# Editing an antibody Fv against a Bacillales DUF2642 domain-containing protein

Target sequence: MSHIEWTLSDPFVYQGLLELEGEMIGIQTTRGTLRGKLESVQPDHIMVEMGGRLFSVRVAQIIWFYRDEDDKKHHE

Starting Fv: VH: EVQLVESGGGLVQPDGSLRLSCAVSGYSSSDIFYLNWIRQTPGKGLEWVASVNLSGFAKYNPSVKGRITISRDGSKNTFYLQMNSLRAEDTAVYYCAKLSLINYILGLDVWGQGTLVTVSS VL: DIQLTQSPSSLSASVGDRVTITCRASKSISSNVNKGLNWYQQKPGRAPKLLIYAASNLYSGVPSRFSGSGSGTHFTLTISSLQPEDFATYYCQQSDRLLLTFGQGTKVEIK

Here is the predicted structure of the unmutated complex.
């Protein structure tokens, strides 16, 4: 079946997010900070799980992100 | 067009070491790509070993953790697989392969010809 | 860690036959854009080559007799009219968190 074609505005940001998929991360957005598990990465948004709830976060609204270093329970 | 050529295979003693090379040509540094090592045996088929991006971020199959290092020569278009403490089960044809975004989907779209590693006791 | 199990392990078929190969995943494979179940063809003495990406999309240059379908834990590769050059082993593959897993392979032999 057909797939949605995407245009990557920030390809290396996308690459960085892909490399953290499944890990606990922190994210600075234009409206505030999120901390949670990075459950999925798509070209225009990510899904972050916090407190049992999935949040859809636009990649265009991410200013910076990082691996949460206090979390030693990351998956491989 | 992207081309991958493996080298460095051969016969090695158990508990020995070997370094495989993958020479890469024809790619754009502006592209997202991951260089992967994948090995193949008649009994286990295809098995992923390790991957690395252009900046050195690497991931490894847990089955080879602590014995294998993947790396890149930053001044050359060459990627390496350093294998230590080799065992009989490491005998395989080793391929390097490029994992790329194809319409934003990850796929192994370019493969080398393979290099044989034999661990004999 | 996602395990992929293919069936059958091998099959024999005649030119012109419809052939179906199944891949089952131990965990559901996301239908997200950057993930999915891929299929590869490997002829004897050669490296694998990509046939199908994200369950159902034909890679460039692959004949239209190849198709893929499925979602979740159940995926199929179909060759609608088997040709002599389709003698090969077929592998399914997935990437979860950049960790790659392959099925054990299905060998297709032409009678």
């Amino acid at each position: 079946m057909s797939h949605i074609e995407w245009t990557l505005s920030d390809p290396f940001v996308y690459q960085g997010l892909l490399e953290l998929e499944g890990e606990m991360i922190g994210i600075q957005t234009t409206r505030g900070t999120l901390r949670g598990k990075l459950e999925s990465v798509q070209p225009d948004h990510i899904m972050v799980e916090m407190g049992g709830r999935l949040f859809s976060v636009r990649v265009a609204q991410i200013i910076w992100f990082y691996r949460d270093e206090d979390d030693k329970k990351h998956h491989e | 067009e992207v081309q991958l050529v493996e080298s460095g295979g051969g016969l090695v003693q158990p508990d020995g070491s070997l370094r495989l090379s993958c020479a890469v040509s024809g790619y754009s540094s502006s592209d997202i790509f991951y260089l992967n090592w994948i090995r193949q045996t008649p009994g286990k088929g295809l098995e992923w070993v390790a991957s690395v991006n252009l900046s050195g971020f690497a991931k490894y199959n847990p089955s080879v953790k602590g014995r294998i290092t993947i790396s890149r020569d930053g001044s050359k278009n060459t990627f390496y697989l350093q294998m230590n403490s080799l065992r009989a089960e490491d005998t395989a044809v080793y391929y390097c392969a490029k994992l790329s975004l194809i319409n934003y989907i990850l796929g192994l779209d370019v493969w080398g010809q393979g290099t044989l590693v034999t661990v004999s006791s | 860690d996602i395990q992929l199990t293919q069936s059958p392990s091998s099959l024999s078929a005649s030119v012109g036959d419809r052939v179906t190969i199944t891949c089952r995943a131990s965990k559901s494979i996301s239908s997200n854009v950057n993930k999915g179940l891929n299929w590869y063809q490997q002829k004897p003495g050669r490296a694998p080559k990509l046939l199908i990406y994200a369950a159902s999309n034909l890679y460039s240059g692959v004949p239209s007799r190849f198709s893929g379908s499925g979602s979740g834990t159940h995926f199929t590769l179909t060759i609608s009219s088997l040709q002599p050059e389709d003698f090969a082993t077929y592998y399914c593959q997935q990437s979860d968190r950049l960790l790659l897993t392959f099925g054990q392979g299905t060998k297709v032999e032409i009678k």

The site spans the target's N-terminal loop (H3 to L8), a helical face (P11 to E19), the loop residues E21 and P43, and strand residues G22 and K37 to Q42. Numbering is sequential along each chain. Every structure and binding outcome here is computed rather than measured.

## Trial 1: heavy-chain Y34S and L101Y, light-chain V33L and L98W

What happens when one contact residue shrinks and three grow?

Prediction: The variant scores below the starting design. No reliable pose emerges, so the cause is unclear. Heavy-chain Y34S removes the ring that meets target Q15 and E19, and the larger replacements may crowd target Y14, P43 and E19.

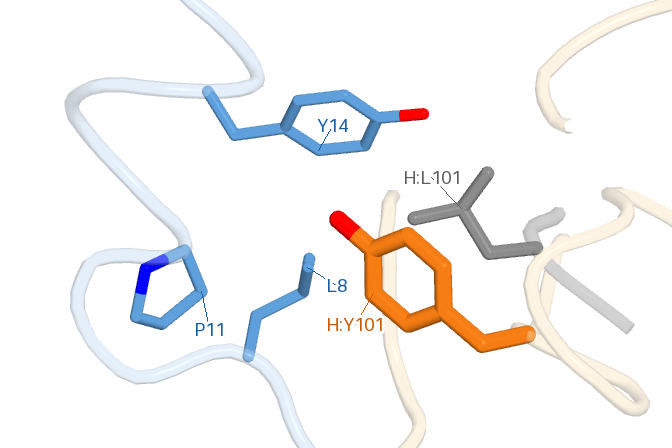
Heavy-chain L101Y near target L8, P11 and Y14, with the old side chain gray, the new one orange and target residues blue. These views use one predicted model apiece and draw its polar contacts as dashes; only those that persist from model to model count as bonds in the text.

## Trial 2: heavy-chain I32S and Y104S, light-chain K35R and A54S

How do three serines and an arginine fare?

Prediction: Predicted binding is weaker, and the pose is uncertain. Serine may be too small to replace heavy-chain I32 against target P11 and Q15, or heavy-chain Y104 along the N-terminal loop. Light-chain K35R also alters a salt-bridge partner of target E21.

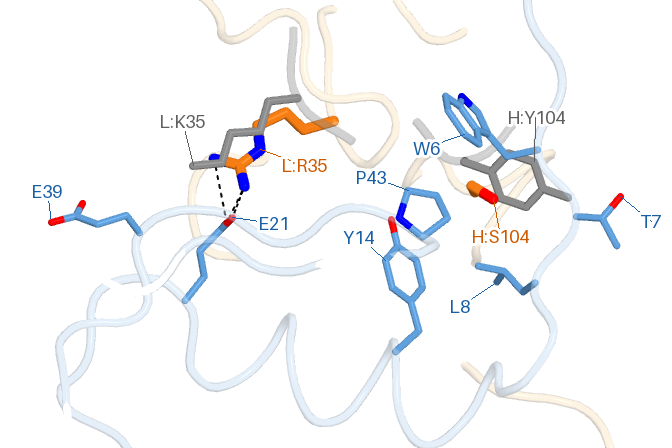
Heavy-chain Y104S and light-chain K35R with target W6, T7, L8, E21 and P43.

## Trial 3: light-chain N32D

What does a negative charge do here in CDR-L1?

Prediction: The design scores about level with the start, which remains the current lead. Aspartate keeps the hydrogen bond to target S40 and adds one to Q42, but sits near the negative E21. These effects may cancel.

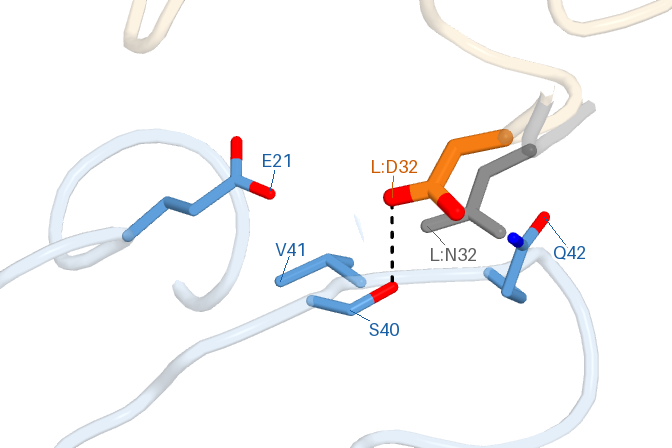
Light-chain N32D beside target E21, S40 and Q42.

## Trial 4: heavy-chain Y34E and Y104I, light-chain R97Q and L99F

What follows from changing two tyrosines along with CDR-L3?

Prediction: The variant underperforms the current lead in silico. Without a dependable pose, no edit can be singled out, though heavy-chain E34 could repel target E19, to which the tyrosine donates a hydrogen bond.

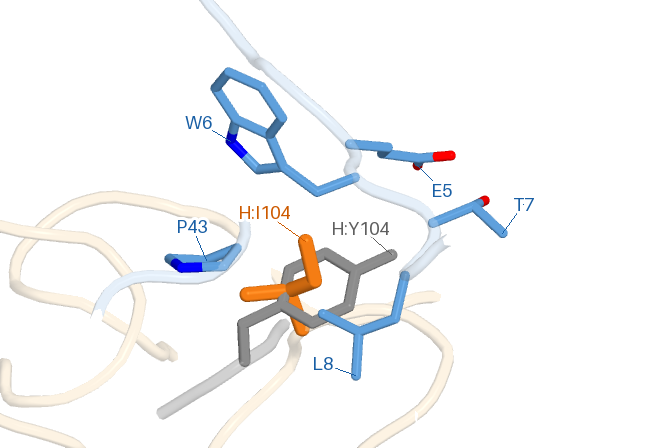
Heavy-chain Y104I beside target W6, T7, L8 and P43.

## Trial 5: heavy-chain I32L, I105R and G107Y, light-chain N32D

How does the aspartate fare alongside three heavy-chain edits?

Prediction: The modelled interaction gets much stronger, and all four edits enter the current lead. Heavy-chain L32 lies against target P11 and F12, a nonpolar patch suited to leucine, where isoleucine met P11 and Q15. Heavy-chain L101 also reaches target L18.

Light-chain D32 repeats its Trial 3 contacts. Since it changed little alone, the heavy-chain edits probably matter, but their shares are unknown. R105 and Y107 make no lasting contact and might shape CDR-H3.

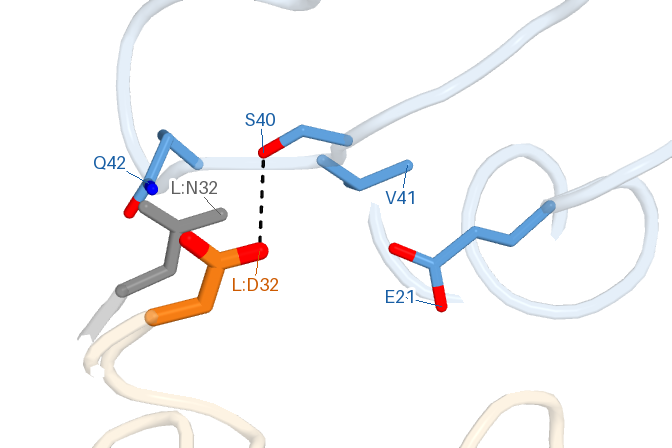
Light-chain N32D with target E21, S40, V41 and Q42.

## Trial 6: heavy-chain F33L, F57L and L101F, light-chain R97I

What comes of reshuffling nonpolar side chains and removing a charge?

Prediction: Predicted binding is far weaker, with no trustworthy pose. Isoleucine cannot form light-chain R97's salt bridge to target E39, and the heavy-chain edits may disturb the fit along the helix.

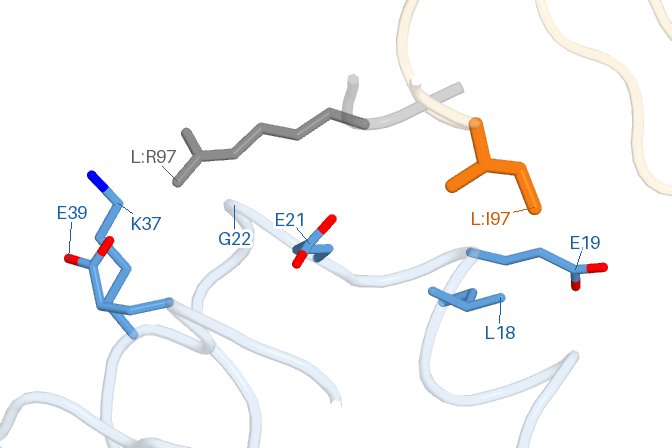
Light-chain R97I near target E21, G22, K37 and E39, with the variant laid onto the earlier design's pose.

## Trial 7: light-chain R97Y

What does tyrosine do at this CDR-L3 position?

Prediction: It scores below the current lead. The ring still rests against target E21 and G22, but the salt bridge to E39 disappears. That pairing seems worth more than relief from the nearby positive charge of target K37.

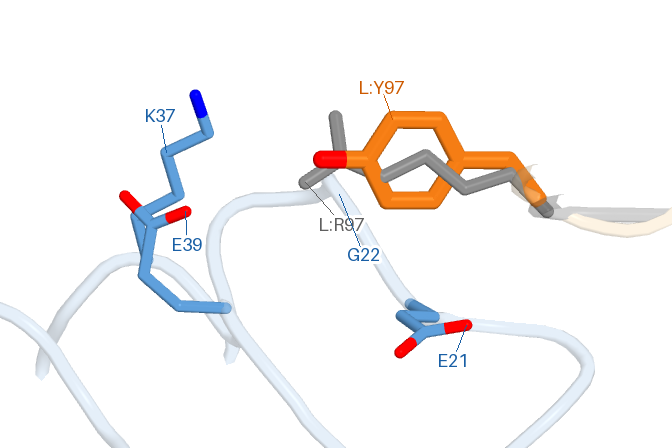
Light-chain R97Y beside target E21, G22, K37 and E39.

## Trial 8: heavy-chain Y104R

How does arginine compare with this CDR-H3 tyrosine?

Prediction: The modelled interaction gets much weaker. Arginine still touches target W6, L8 and P43 and bonds to W6's backbone, but loses contact with Y14 and the hydrogen bonds to the T7 and L8 backbone. A charge may suit this largely nonpolar patch poorly.

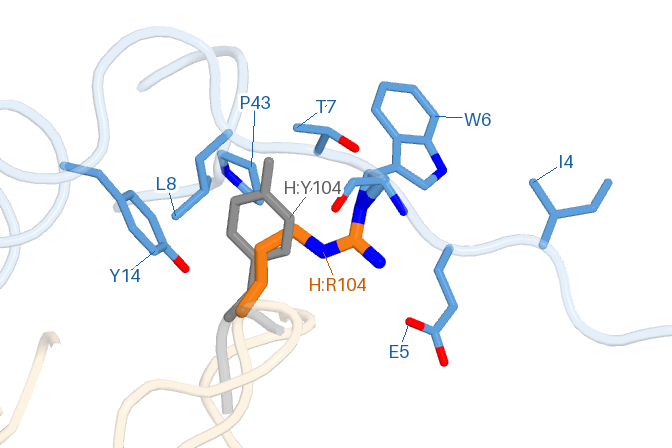
Heavy-chain Y104R among target W6, T7, L8, Y14 and P43.

## Trial 9: heavy-chain L101P

What does proline do facing the target helix?

Prediction: This design underperforms the current lead in silico. Leucine fits against target Y14, Q15 and L18, while proline holds none of them. A new contact between heavy-chain R105 and target H3 apparently cannot compensate.

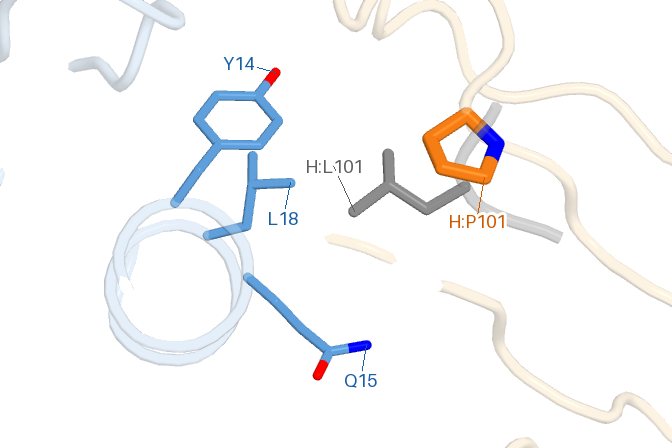
Heavy-chain L101P opposite target Y14, Q15 and L18.

## Trial 10: heavy-chain L32F, light-chain D32T

What happens when position 32 changes in both chains?

Prediction: Predicted binding is weaker. Phenylalanine keeps the contacts with target P11 and F12, but heavy-chain Y34 loses touch with Q15. Threonine bonds to target Q42 and no longer to S40. Either edit could be responsible.

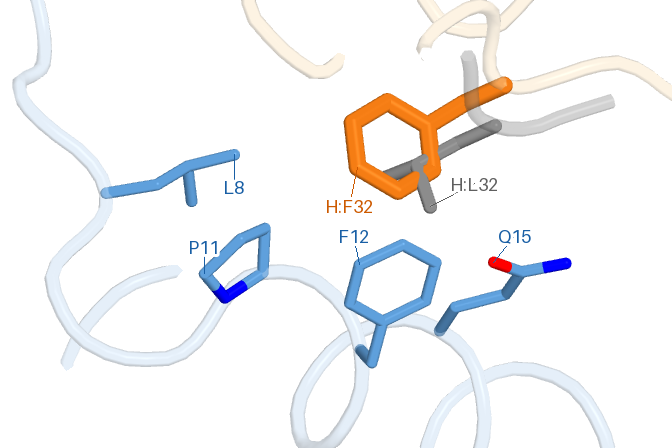
Heavy-chain L32F near target P11, F12 and Q15.

## Trial 11: heavy-chain Y104Q, light-chain N34Y

What if one chain trades tyrosine for an amide and the other does the reverse?

Prediction: The pair scores far below the current lead. Of the tyrosine's contacts, glutamine retains only target P43. Light-chain Y34 gains a hydrogen bond to target E21 but gives up those to Y14 and the V41 backbone, which may need asparagine's compact amide.

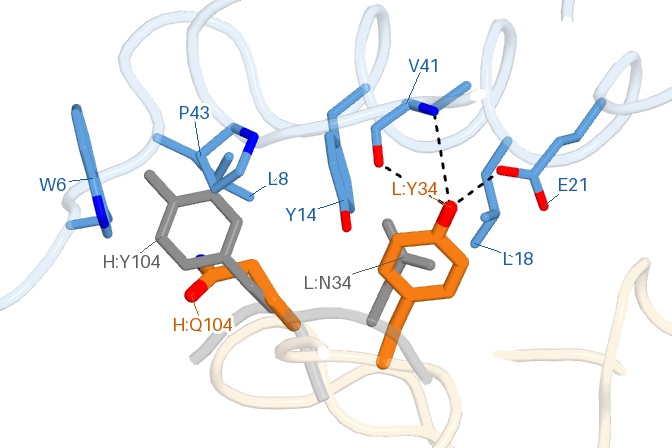
Heavy-chain Y104Q and light-chain N34Y with target Y14, L18, E21, V41 and P43.

## Trial 12: heavy-chain N53S and Y104G

How do smaller residues in CDR-H2 and CDR-H3 fare?

Prediction: The variant outperforms the current lead in silico and replaces it. Serine gives up a hydrogen bond to target E19. Glycine sheds the ring's contacts, but its backbone bonds to target Y14, and light-chain V33 now meets W6. Glycine may let the loop settle differently, though neither edit is tested alone.

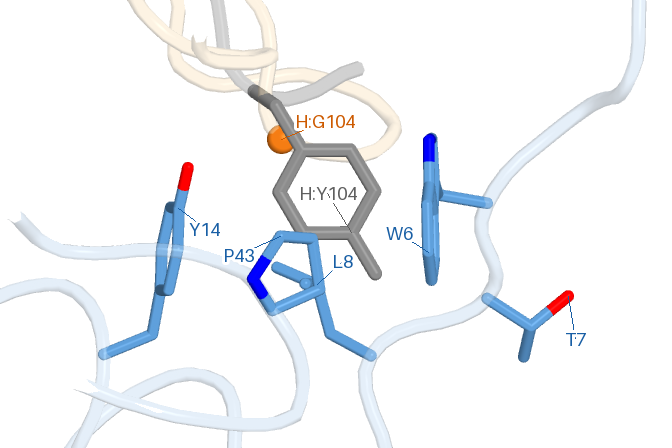
Heavy-chain Y104G with target W6, T7, L8, Y14 and P43.

## Trial 13: heavy-chain N103P

What does proline do beside the new glycine?

Prediction: Predicted binding is much weaker. Asparagine only grazes target E5 and W6, whereas proline nestles against W6, L8, Y14 and P43. However, heavy-chain L101 and G104 lose their hold on Y14, and light-chain V33 loses a backbone hydrogen bond to target Q42. The rigid ring probably distorts the loop.

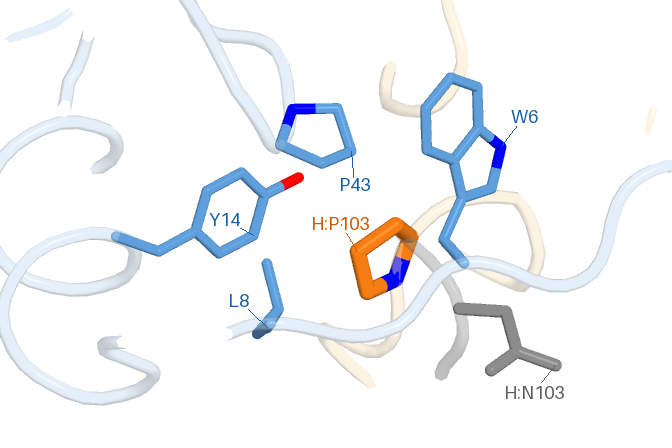
Heavy-chain N103P near target W6, L8, Y14 and P43, with the old binder laid onto the new pose.

## Trial 14: light-chain D32H

How does histidine compare with aspartate here?

Prediction: The modelled interaction gets far weaker. Histidine bonds to target Q42 and removes the negative charge near E21, but the hydrogen bond to S40 goes, as does light-chain N34's to target Y14. The bulkier ring may displace CDR-L1.

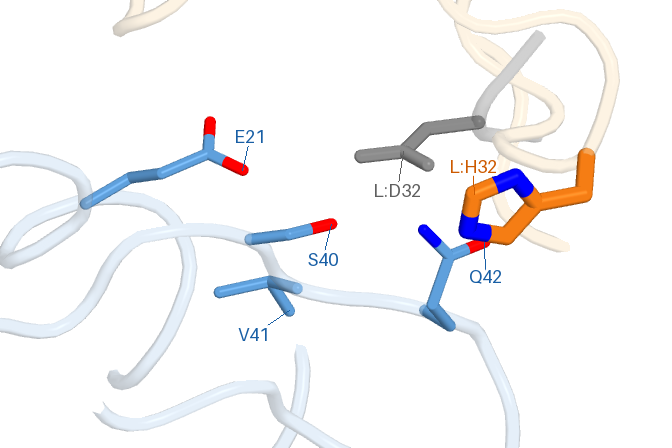
Light-chain D32H beside target E21, S40 and Q42.

## Trial 15: light-chain D96P

What does proline do in place of this CDR-L3 aspartate?

Prediction: It scores above the current lead and is carried forward. Proline makes no persistent target contact, but a negative charge near target E21 is gone. Light-chain R97 gains a salt bridge to E21 and a hydrogen bond to the E39 backbone. Less repulsion, a stiffer loop or both could explain the gain.

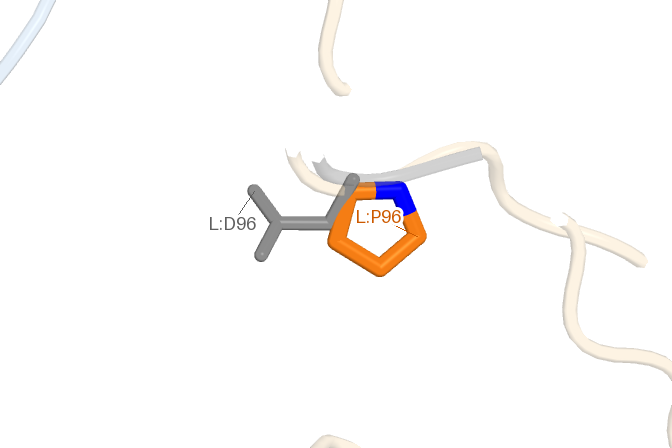
Light-chain D96P, with no target residue near enough to draw.

## Trial 16: heavy-chain S29M, L32V, L101Y and G104Y

What happens when tyrosine returns to 104 amid other heavy-chain edits?

Prediction: Predicted binding is far weaker, and no pose is dependable. Valine may fall short of target P11 and F12, while the tyrosines could crowd Y14. The effects cannot be separated.

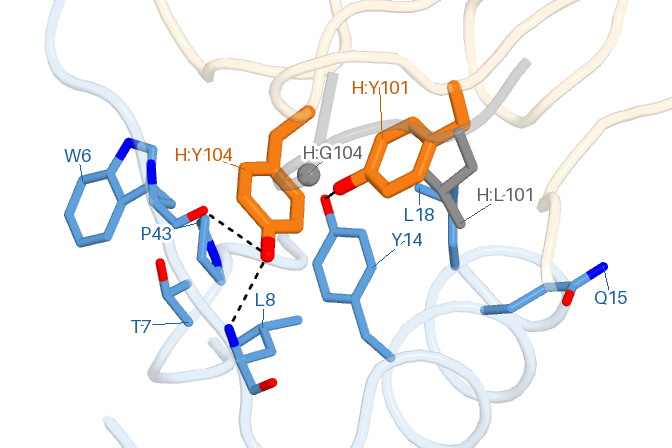
Heavy-chain G104Y and L101Y near target W6, Y14, Q15 and L18.

## Trial 17: heavy-chain Y34W, light-chain D32Y, R97Y and L98F

How do four aromatic replacements fare?

Prediction: The design heavily underperforms the current lead in silico. Its pose is unresolved, but light-chain R97Y necessarily forfeits the salt bridges to target E21 and E39. The other rings may crowd L18, E19 and S40.

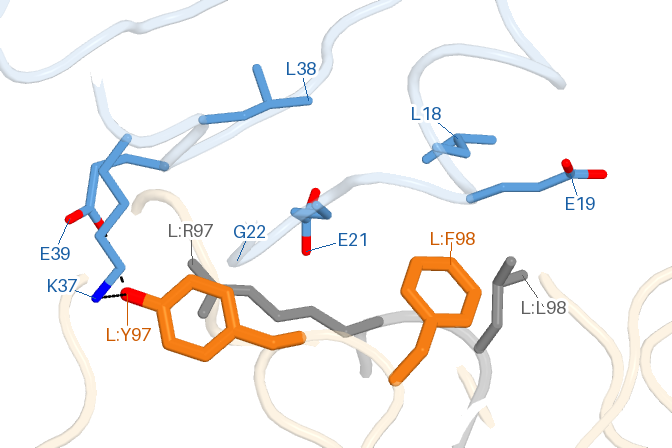
Light-chain R97Y and L98F near target L18, E19, E21 and E39.

## Trial 18: heavy-chain L32I, R105I and Y107G, light-chain D32N

What happens when the Trial 5 edits are reversed?

Prediction: The variant scores far below the current lead and yields no reliable pose. The set evidently still matters after the later edits, though the contribution of each member remains unknown.

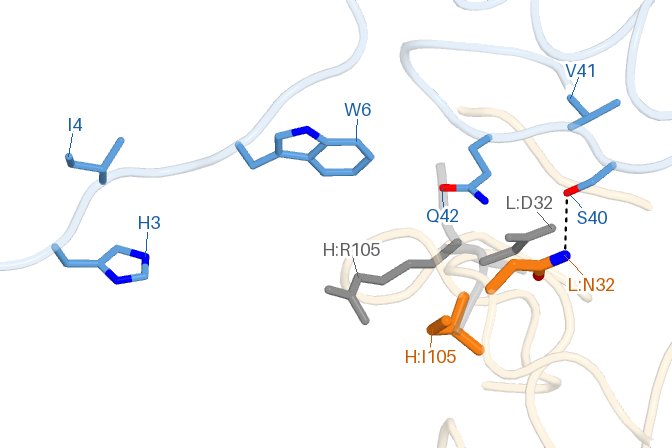
Light-chain D32N and heavy-chain R105I with target I4, W6, S40 and Q42.

## The final design

The Trial 15 design is the best overall, with a confidently modelled interface and far stronger predicted binding than the start. It carries heavy-chain I32L, N53S, Y104G, I105R and G107Y, and light-chain N32D and D96P.

Final Fv: VH: EVQLVESGGGLVQPDGSLRLSCAVSGYSSSDLFYLNWIRQTPGKGLEWVASVSLSGFAKYNPSVKGRITISRDGSKNTFYLQMNSLRAEDTAVYYCAKLSLINGRLYLDVWGQGTLVTVSS VL: DIQLTQSPSSLSASVGDRVTITCRASKSISSDVNKGLNWYQQKPGRAPKLLIYAASNLYSGVPSRFSGSGSGTHFTLTISSLQPEDFATYYCQQSPRLLLTFGQGTKVEIK

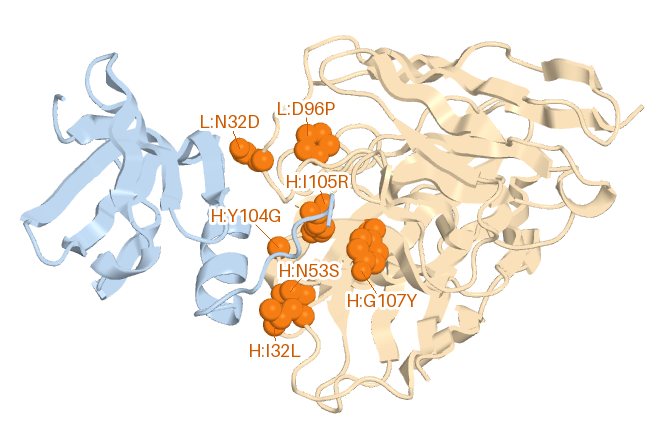
The final complex, with the target pale blue, the binder pale orange and side chains that differ from the start as orange spheres.

## What does this target want from a binder?

Along the helix, the predictions favor leucines: heavy-chain L32 against target P11 and F12, and heavy-chain L101 against Y14, Q15 and L18. Heavy-chain Y34 donates a hydrogen bond to target E19, which heavy-chain F57 and light-chain L98 also touch, though none of these three is tested alone.

Around target Y14 and the strand, they favor compact polar groups: light-chain D32 for S40 and Q42, light-chain N34 for Y14 and V41, and the backbone of heavy-chain G104 for Y14. Light-chain V33 covers target W6 and P43. Target E21 and E39 call for positive partners, supplied by light-chain K35 and R97, with proline preferred to aspartate at light-chain 96.

The predictions disfavor proline at heavy-chain 101 or 103, arginine at heavy-chain 104, histidine at light-chain 32 and tyrosine at light-chain 97. Extra contacts at one position can come at the cost of those nearby.